# Reading a minibinder's interface with an acyl carrier protein

The starting design is a helical minibinder of 77 residues that rests its third and fourth helices against the target, an acyl carrier protein from Reyranella.

Target sequence: MSIKVTEQGVREIIAGVVERVCTDDLQASEDFYDFGFDSLDHAQILMRIEEVFGVLIAEDDLDDCRSIEAIIEYAARPVGQAC

Starting design: SSELERMVDEAVEEVLESEAFRRAERRSGRLALVFWLLKRVQRKIERRLGRPPSPEVMRLIYRRVRVKLAEYMRRQQ

Structure prediction before any mutation:
Amino acid sequence: MSIKVTEQGVREIIAGVVERVCTDDLQASEDFYDFGFDSLDHAQILMRIEEVFGVLIAEDDLDDCRSIEAIIEYAARPVGQAC
Amino acid sequence: SSELERMVDEAVEEVLESEAFRRAERRSGRLALVFWLLKRVQRKIERRLGRPPSPEVMRLIYRRVRVKLAEYMRRQQ
């Protein structure tokens, strides 16, 4: 069972892990790489998302989680409905 | 501290030189590879510390991985 993934929660994680660039202006729909993140920034974010929210992001799905909104949508999916 | 930095550097180098990393490198795209690398290094450091890395230690890991991975990729060229 996972903690609900919220936009504010994701924003707090990004601000806490990414020190390389200022993220105040990152829009929820904005592609991370278009904003200026690199693959290490992206991986850091996703790794922390898994830890904080208890979400498992499949290896094949990592590249689909490229924005705040995409992460929220991924976490909301009924992946193999736990019951 | 310089002791912790050396520990992290050793862990990163061990993973980058491992057979497992070479297999992951052949199998994975850039993001998946980096994701795997970070998790592997984090686990190594956790075992050495006896506890999960603090946020400060995690930031050190990220910085050292960035440096060491860039050096590794340059040697591939």

Every structure and binding outcome here is a computed prediction, and none comes from an experiment.

Binder helix 3 lays L31, V34, F35 and L38 along a largely nonpolar patch that includes target L40, A43, L46, M47 and L62. On helix 4, binder R59 pairs with target E19, and binder R66 with target D38 and D41. Each variant is built from the best design so far, called the reference, and compared with it.

## The two contact helices

Q: Does predicted binding survive L31→F/Y62→L intact?

A: No, it is predicted to weaken sharply. At binder position 31, phenylalanine gives up leucine's contact with target D63 and reaches target S39 and L46. At binder position 62, leucine trades target V17 for L40, while binder L38 loses target A43. The larger ring may disturb the seating of helix 3, but either edit could be responsible.

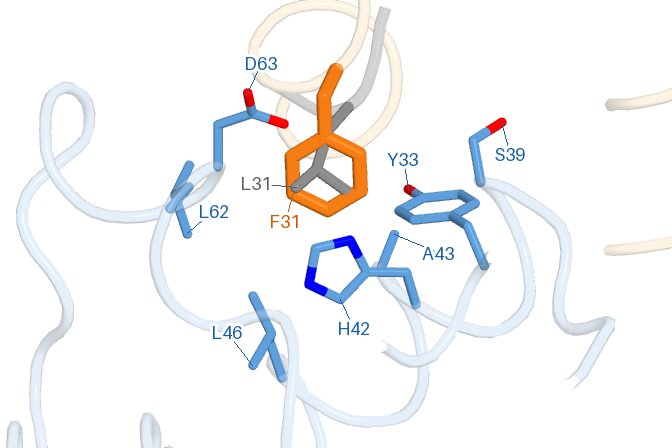
L31→F near target H42, A43 and L62, with the old side chain in gray, the new one in orange and target residues in blue. Only one of the repeated predictions is pictured each time, with dashes for its possible hydrogen bonds; the discussion ignores those that don't recur across predictions.

Q: Should I prioritize V65→F/R66→Q when choosing which binders to make?

A: No, predicted binding falls steeply. Binder F65 presses on target L40, which valine only grazed, but binder Q66 lacks arginine's salt bridges to target D38 and D41. The added packing probably cannot repay the loss of those charge pairs.

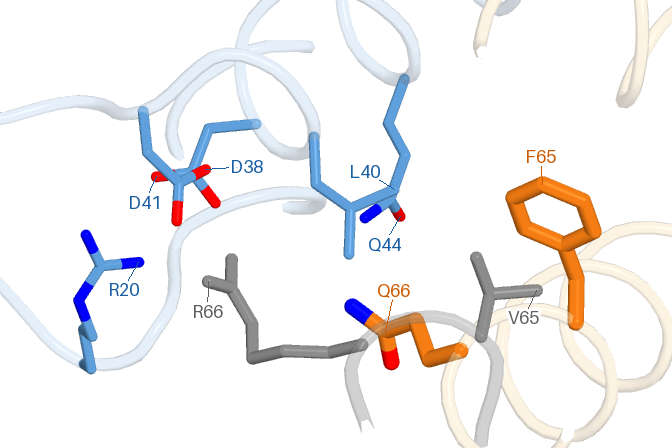
V65→F/R66→Q beside target D38, L40 and D41.

Q: Would one expect the F35→Y/Q42→V variant, as modelled, to bind less well than the reference?

A: No, comparable binding is predicted, and the reference stays. Binder Y35 keeps the ring's contacts with target A43, L46, M47 and L62 and adds a hydrogen bond to target E50. Binder V42 still touches target M47 but loses glutamine's hydrogen bond to target E51. The gain and loss may cancel, or both may matter little.

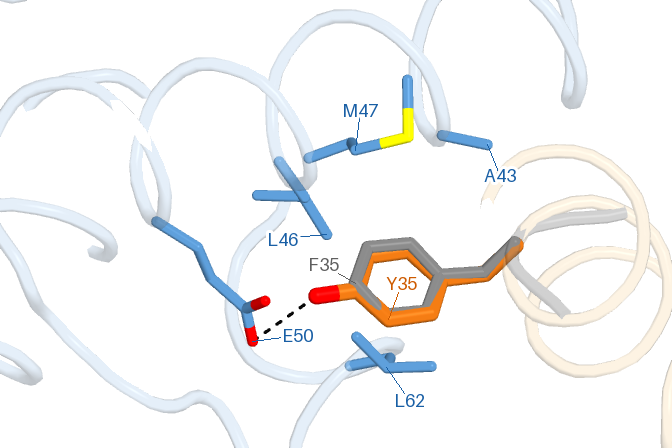
F35→Y among target L46, M47, E50 and L62.

Q: Would the binder be predicted to bind better or worse after W36→R/P55→Q?

A: Better, by prediction, and this variant becomes the reference. Neither old residue holds a steady contact. Now binder R36 forms a salt bridge with target E59, and binder Q55 hydrogen-bonds to target R48, although binder S28 and A32 let go of E59. Both new side chains suit the charged rim of the patch, and their contributions cannot be separated.

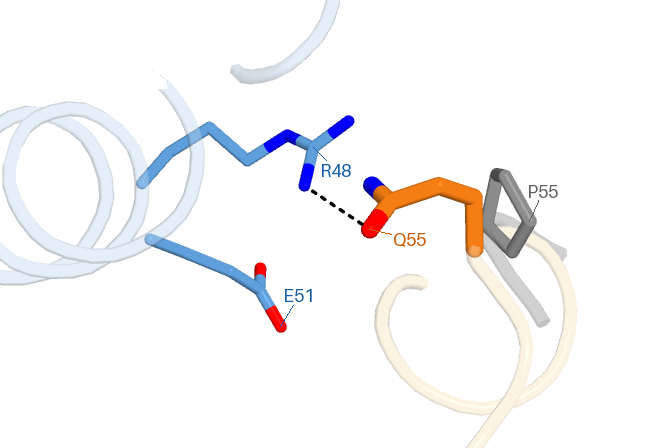
P55→Q near target R48 and E51.

## Helix 3 and the nonpolar patch

Q: Does modelled binding come through L31→H/F35→D intact?

A: No, the prediction is far worse, with no reliable placement of the binder. In the reference, binder L31 and F35 both lie against target A43 and L62. Polar replacements plausibly suit that surface poorly, and the aspartate would also bring a negative charge near target E50.

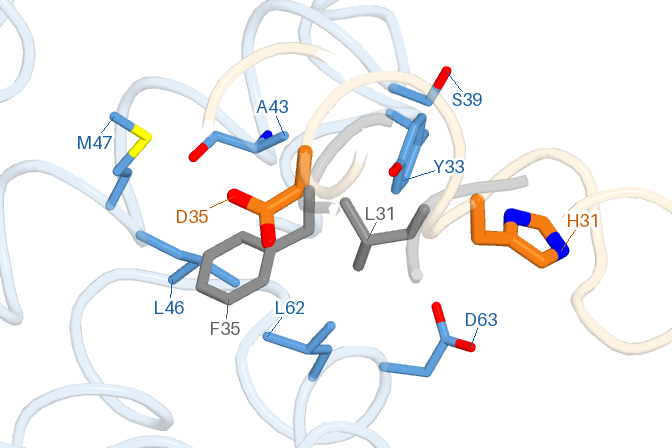
L31→H/F35→D laid onto the reference's pose, near target A43, M47 and L62.

Q: Does L31→N/L38→K deserve priority among binders to make?

A: No, expected binding drops greatly, and the modelled complex is uncertain. Binder L38 normally nestles among target L40, A43, Q44 and M47. Lysine would put a charge there, while asparagine would replace the nonpolar contact of binder L31. Stripping water from such groups is costly unless they find polar partners.

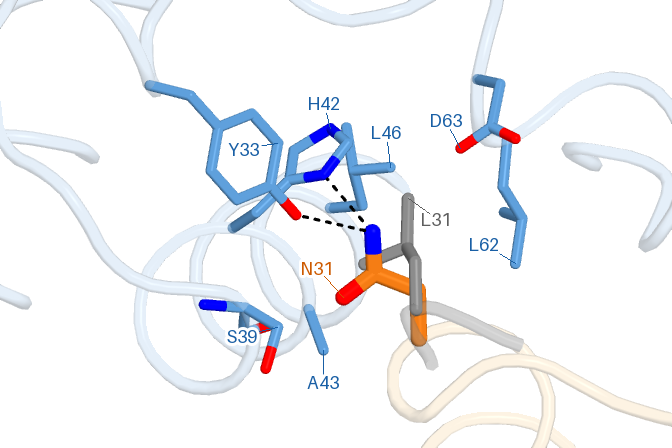
L31→N near target H42, A43, L62 and D63.

Q: Would R30→Y/L38→K be expected to bind less well than the reference?

A: Yes, much weaker binding is expected, again without a dependable arrangement. Binder R30 touches target S39 in the reference, so its replacement may contribute. Still, this variant shares its lysine with the previous one, which casts suspicion on a charge at binder position 38.

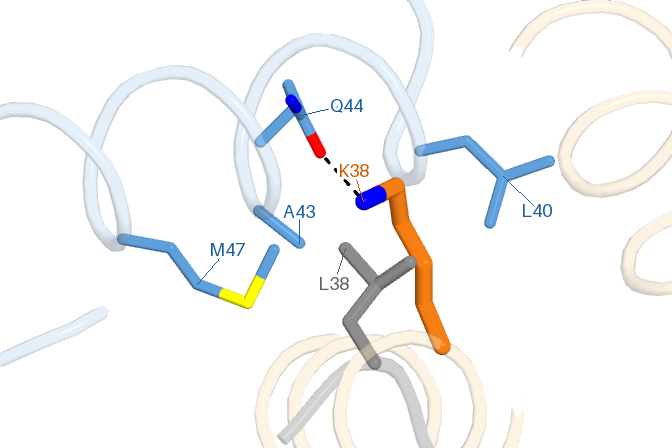
L38→K among target L40, A43, Q44 and M47.

Q: Is computed binding better or worse after F35→L/R36→L?

A: Far worse in the prediction, which cannot settle how the partners meet. Leucine is nonpolar but may be too small to span target A43, L46, M47 and L62 as binder F35 does. The other edit removes the charge that pairs with target E59, so the cause may be shared.

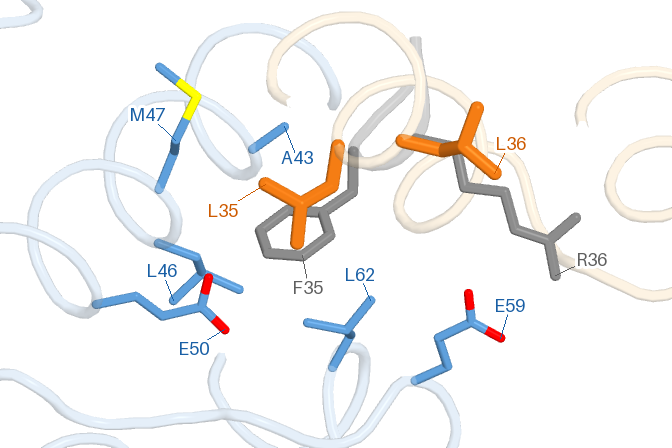
F35→L/R36→L facing target L46, M47, E59 and L62.

## Across the patch to helix 4

Q: Does modelled binding survive L31→R/R59→H intact?

A: No, it is predicted to weaken. Binder R31 leaves target H42, A43 and L62 for a hydrogen bond to target Y33 and a salt bridge with target D63, close to the like charge of the target's own R66. Binder H59 keeps arginine's hydrogen bond to the backbone of target G16 and adds contacts with target V17 and E19. The new polar bonds apparently do not make up for what is lost.

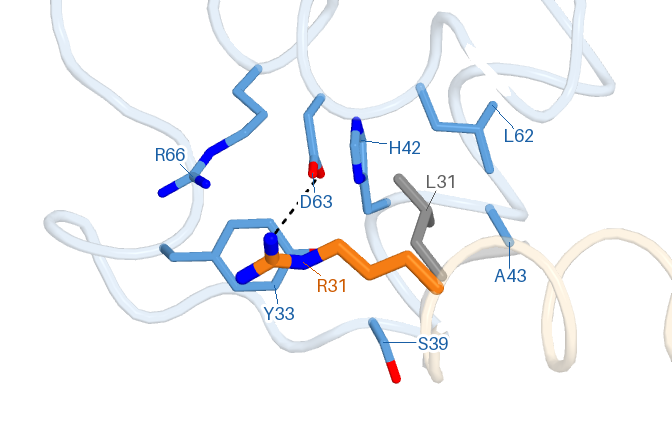
L31→R near target Y33, D63 and R66.

Q: Should I put L38→Q/R66→K high on my list?

A: No, computed binding falls a long way. Binder Q38 hydrogen-bonds to target Q44 and keeps M47, but no longer covers target L40 and A43. Binder K66 stays against target L40 yet forms neither salt bridge with target D38 and D41. Positive charge alone seems insufficient, perhaps because arginine's broad tip spans the aspartates more easily.

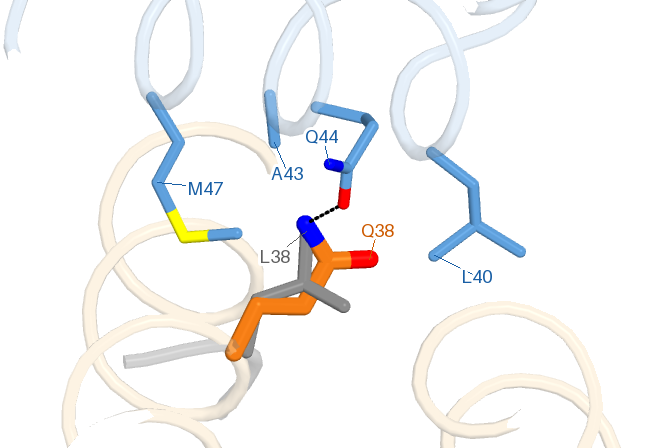
L38→Q among target L40, A43, Q44 and M47.

Q: Would weaker binding be predicted for S28→L/Y62→G?

A: No, better binding is predicted, and both edits enter the reference. Binder L28 just brushes target E59, where serine had no steady contact. Binder G62 gives up tyrosine's packing against target Q44 and only grazes the surface, while binder R66 gains contact with target R20. These contacts do not readily explain the gain, though removing bulk may let helix 4 settle more comfortably.

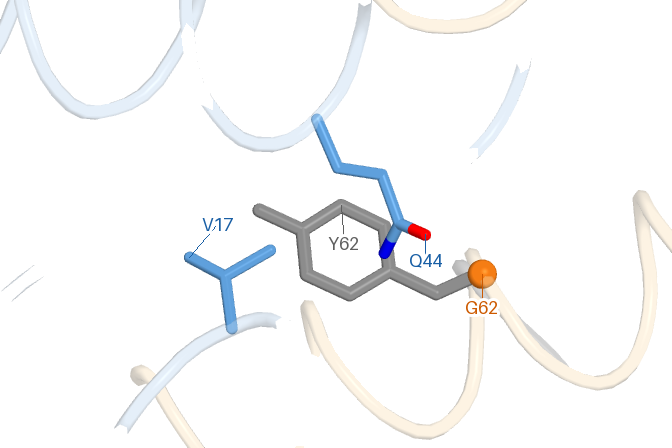
Y62→G opposite target V17 and Q44.

Q: Would the binder be expected to hold better or worse after K39→S/R66→I?

A: Much worse, by prediction, and no trustworthy complex emerges. In the reference, binder K39 lies on target M47 and pairs with target E50, while binder R66 pairs with target D38 and D41. Neither replacement is charged, so both helices probably lose an anchor.

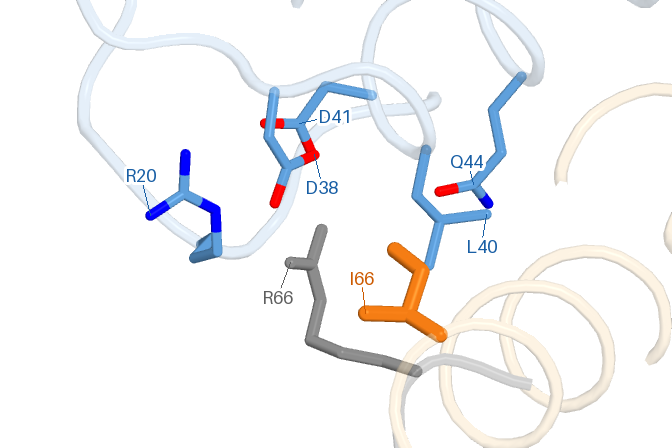
R66→I laid onto the reference's pose, near target D38, L40 and D41.

Q: Is predicted binding left intact by L31→I/G62→L?

A: No, modelled binding weakens greatly. Binder I31 touches the same target residues as leucine, and the new leucine at binder position 62 meets target L40 and Q44. However, binder Q55 loses its packing against target R48, binder R63 its salt bridge with target E19, and binder R66 its contact with target R20. Added bulk may displace helix 4, though isoleucine's different branching could also matter.

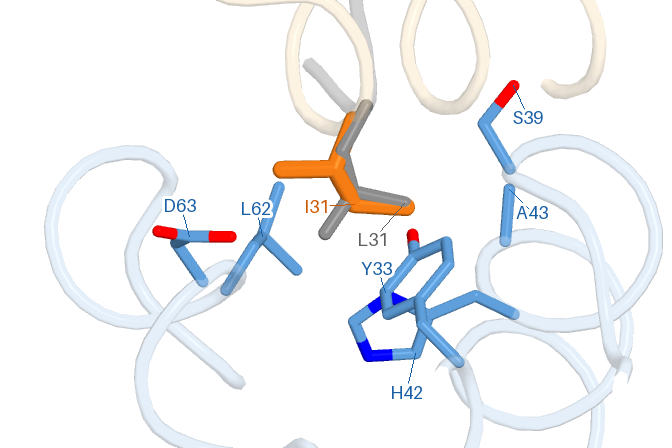
L31→I near target H42, A43, L62 and D63.

## Around target L40 and A43

Q: Should I prioritize making V34→I/L38→A?

A: No, predicted binding is far lower. Binder I34 adds target S39 to valine's contacts with L40 and A43. Binder A38 retains only target M47, losing L40, A43 and Q44, and binder Q55 parts from target R48. Alanine likely leaves a gap in the middle of the interface.

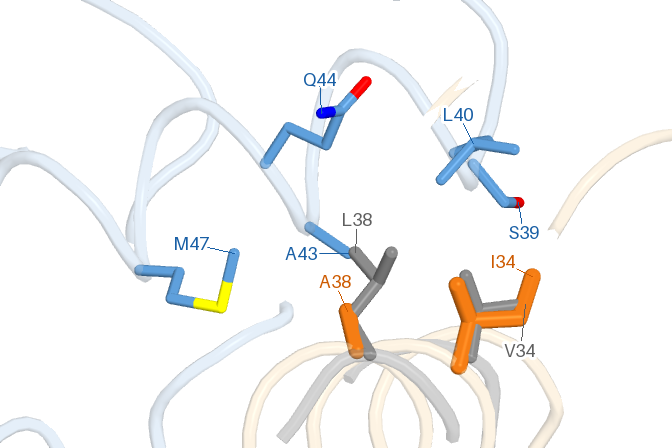
V34→I/L38→A over target S39, L40, A43 and M47.

Q: Would one expect the R63→W/V65→F variant to trail the reference?

A: Yes, weaker binding is expected. Binder W63 finds no steady partner in place of arginine's salt bridge with target E19. Binder F65 touches target L40, as valine already does in this reference, and binder L38 loses target A43 and Q44. The larger side chains seem to add bulk without improving the fit.

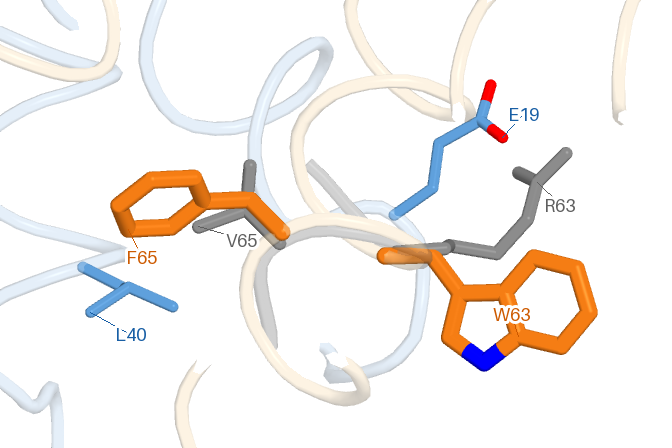
R63→W/V65→F with target E19 and L40.

Q: Would predicted binding be better or worse with L31→Y/G62→R?

A: Far worse, as modelled. Binder Y31 leaves target H42, A43 and L62, lying instead against target Y33 and D63 and hydrogen-bonding to target R66. Binder R62 reaches target L40, Q44 and the backbone of V17, but binder Q55 and R63 lose their polar bonds to the target. Both the vacated patch and crowding under helix 4 are plausible causes.

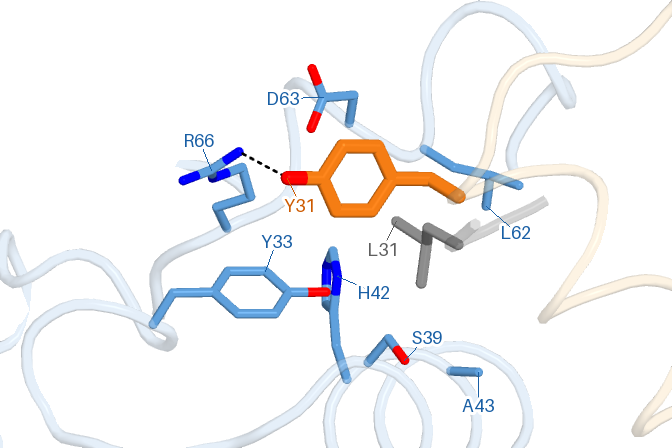
L31→Y near target Y33, H42, D63 and R66.

## The margins of the interface and beyond

Q: Does computed binding survive A32→V/V34→I intact?

A: Yes, it is predicted to stay about the same, and the reference is kept. Binder V32 rests on target E59, which alanine only skimmed, and binder I34 again adds target S39. Since isoleucine is tolerated here, L38→A is the likelier cause of the drop with V34→I/L38→A.

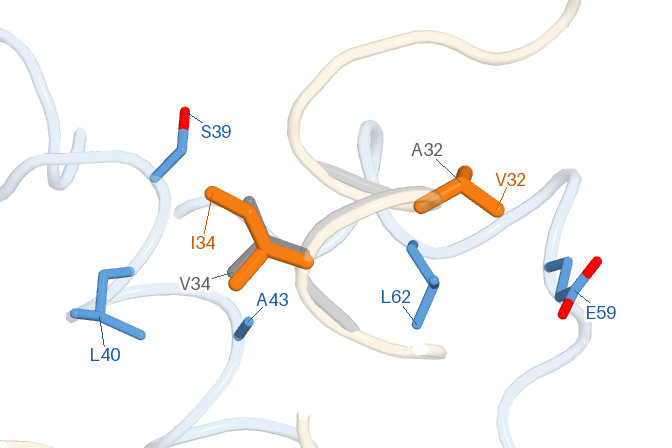
A32→V/V34→I near target S39, L40, A43 and E59.

Q: Is there reason to prioritize E10→Q/E17→G?

A: No particular reason, as predicted binding is essentially unchanged, and the edits are not kept. Both positions lie on binder helix 1 and have no steady contact with the target before or after, which probably explains the indifference.

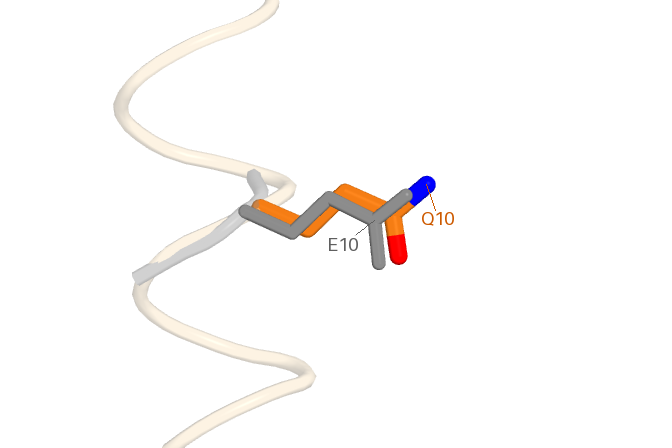
E10→Q, with no target residue near enough to draw.

Q: Would Q55→P/G62→Y be expected to bind less well than the reference?

A: Yes, weaker binding is predicted. Both edits restore starting residues. Proline loses glutamine's hydrogen bond and packing with target R48. Tyrosine regains target Q44, but binder R59 releases the backbone of target G16, and binder R66 loses its packing against target R20. This supports the pair of binder Q55 and G62 without showing which matters more.

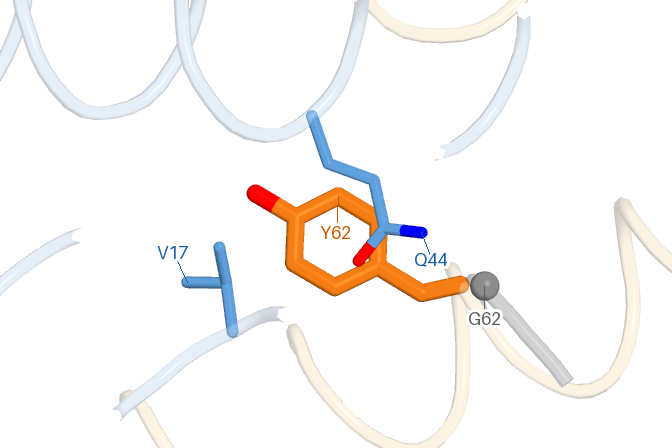
G62→Y opposite target V17 and Q44.

## The whole interface

The best design overall carries S28→L/W36→R/P55→Q/Y62→G. It is predicted to bind far better than the start, and its interface is modelled with confidence.

Final design: SSELERMVDEAVEEVLESEAFRRAERRLGRLALVFRLLKRVQRKIERRLGRPPSQEVMRLIGRRVRVKLAEYMRRQQ

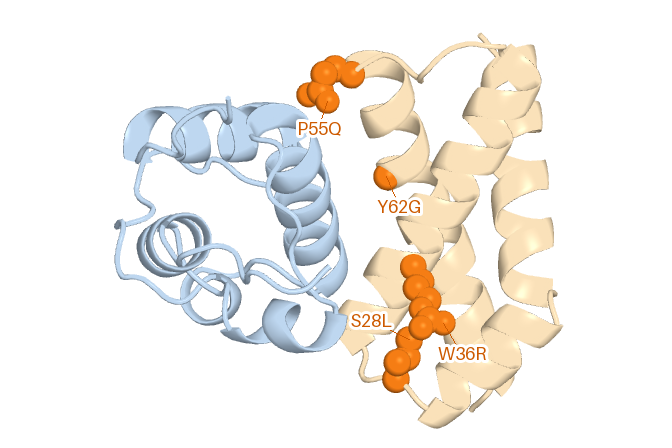
The final complex, with the target in pale blue, the binder in pale orange and the side chains that differ from the start as orange spheres.

The predictions favor a well-fitted nonpolar face on binder helix 3: leucine at 31 against target H42, A43 and L62, an aromatic ring at 35 over target L46 and M47, and leucine at 38 between target L40 and M47. Tyrosine appears acceptable at binder position 35, as does isoleucine at 34.

Around that core, they favor side chains that complement the target's charges. Binder R66 pairs with target D38 and D41, binder K39 with target E50, binder R36 with target E59, and binder R59 and R63 with target E19. Binder Q55 offers a neutral hydrogen-bonding partner to target R48, and the preferred design has glycine at 62, where helix 4 passes target L40 and Q44.

Because the edits come in pairs, advice on any single position is an inference. With that caution, the predictions argue against polar or bulkier replacements for binder L31, polar or smaller ones for L38, losing the ring at 35, restoring bulk at 62, and exchanging binder R66, even for lysine.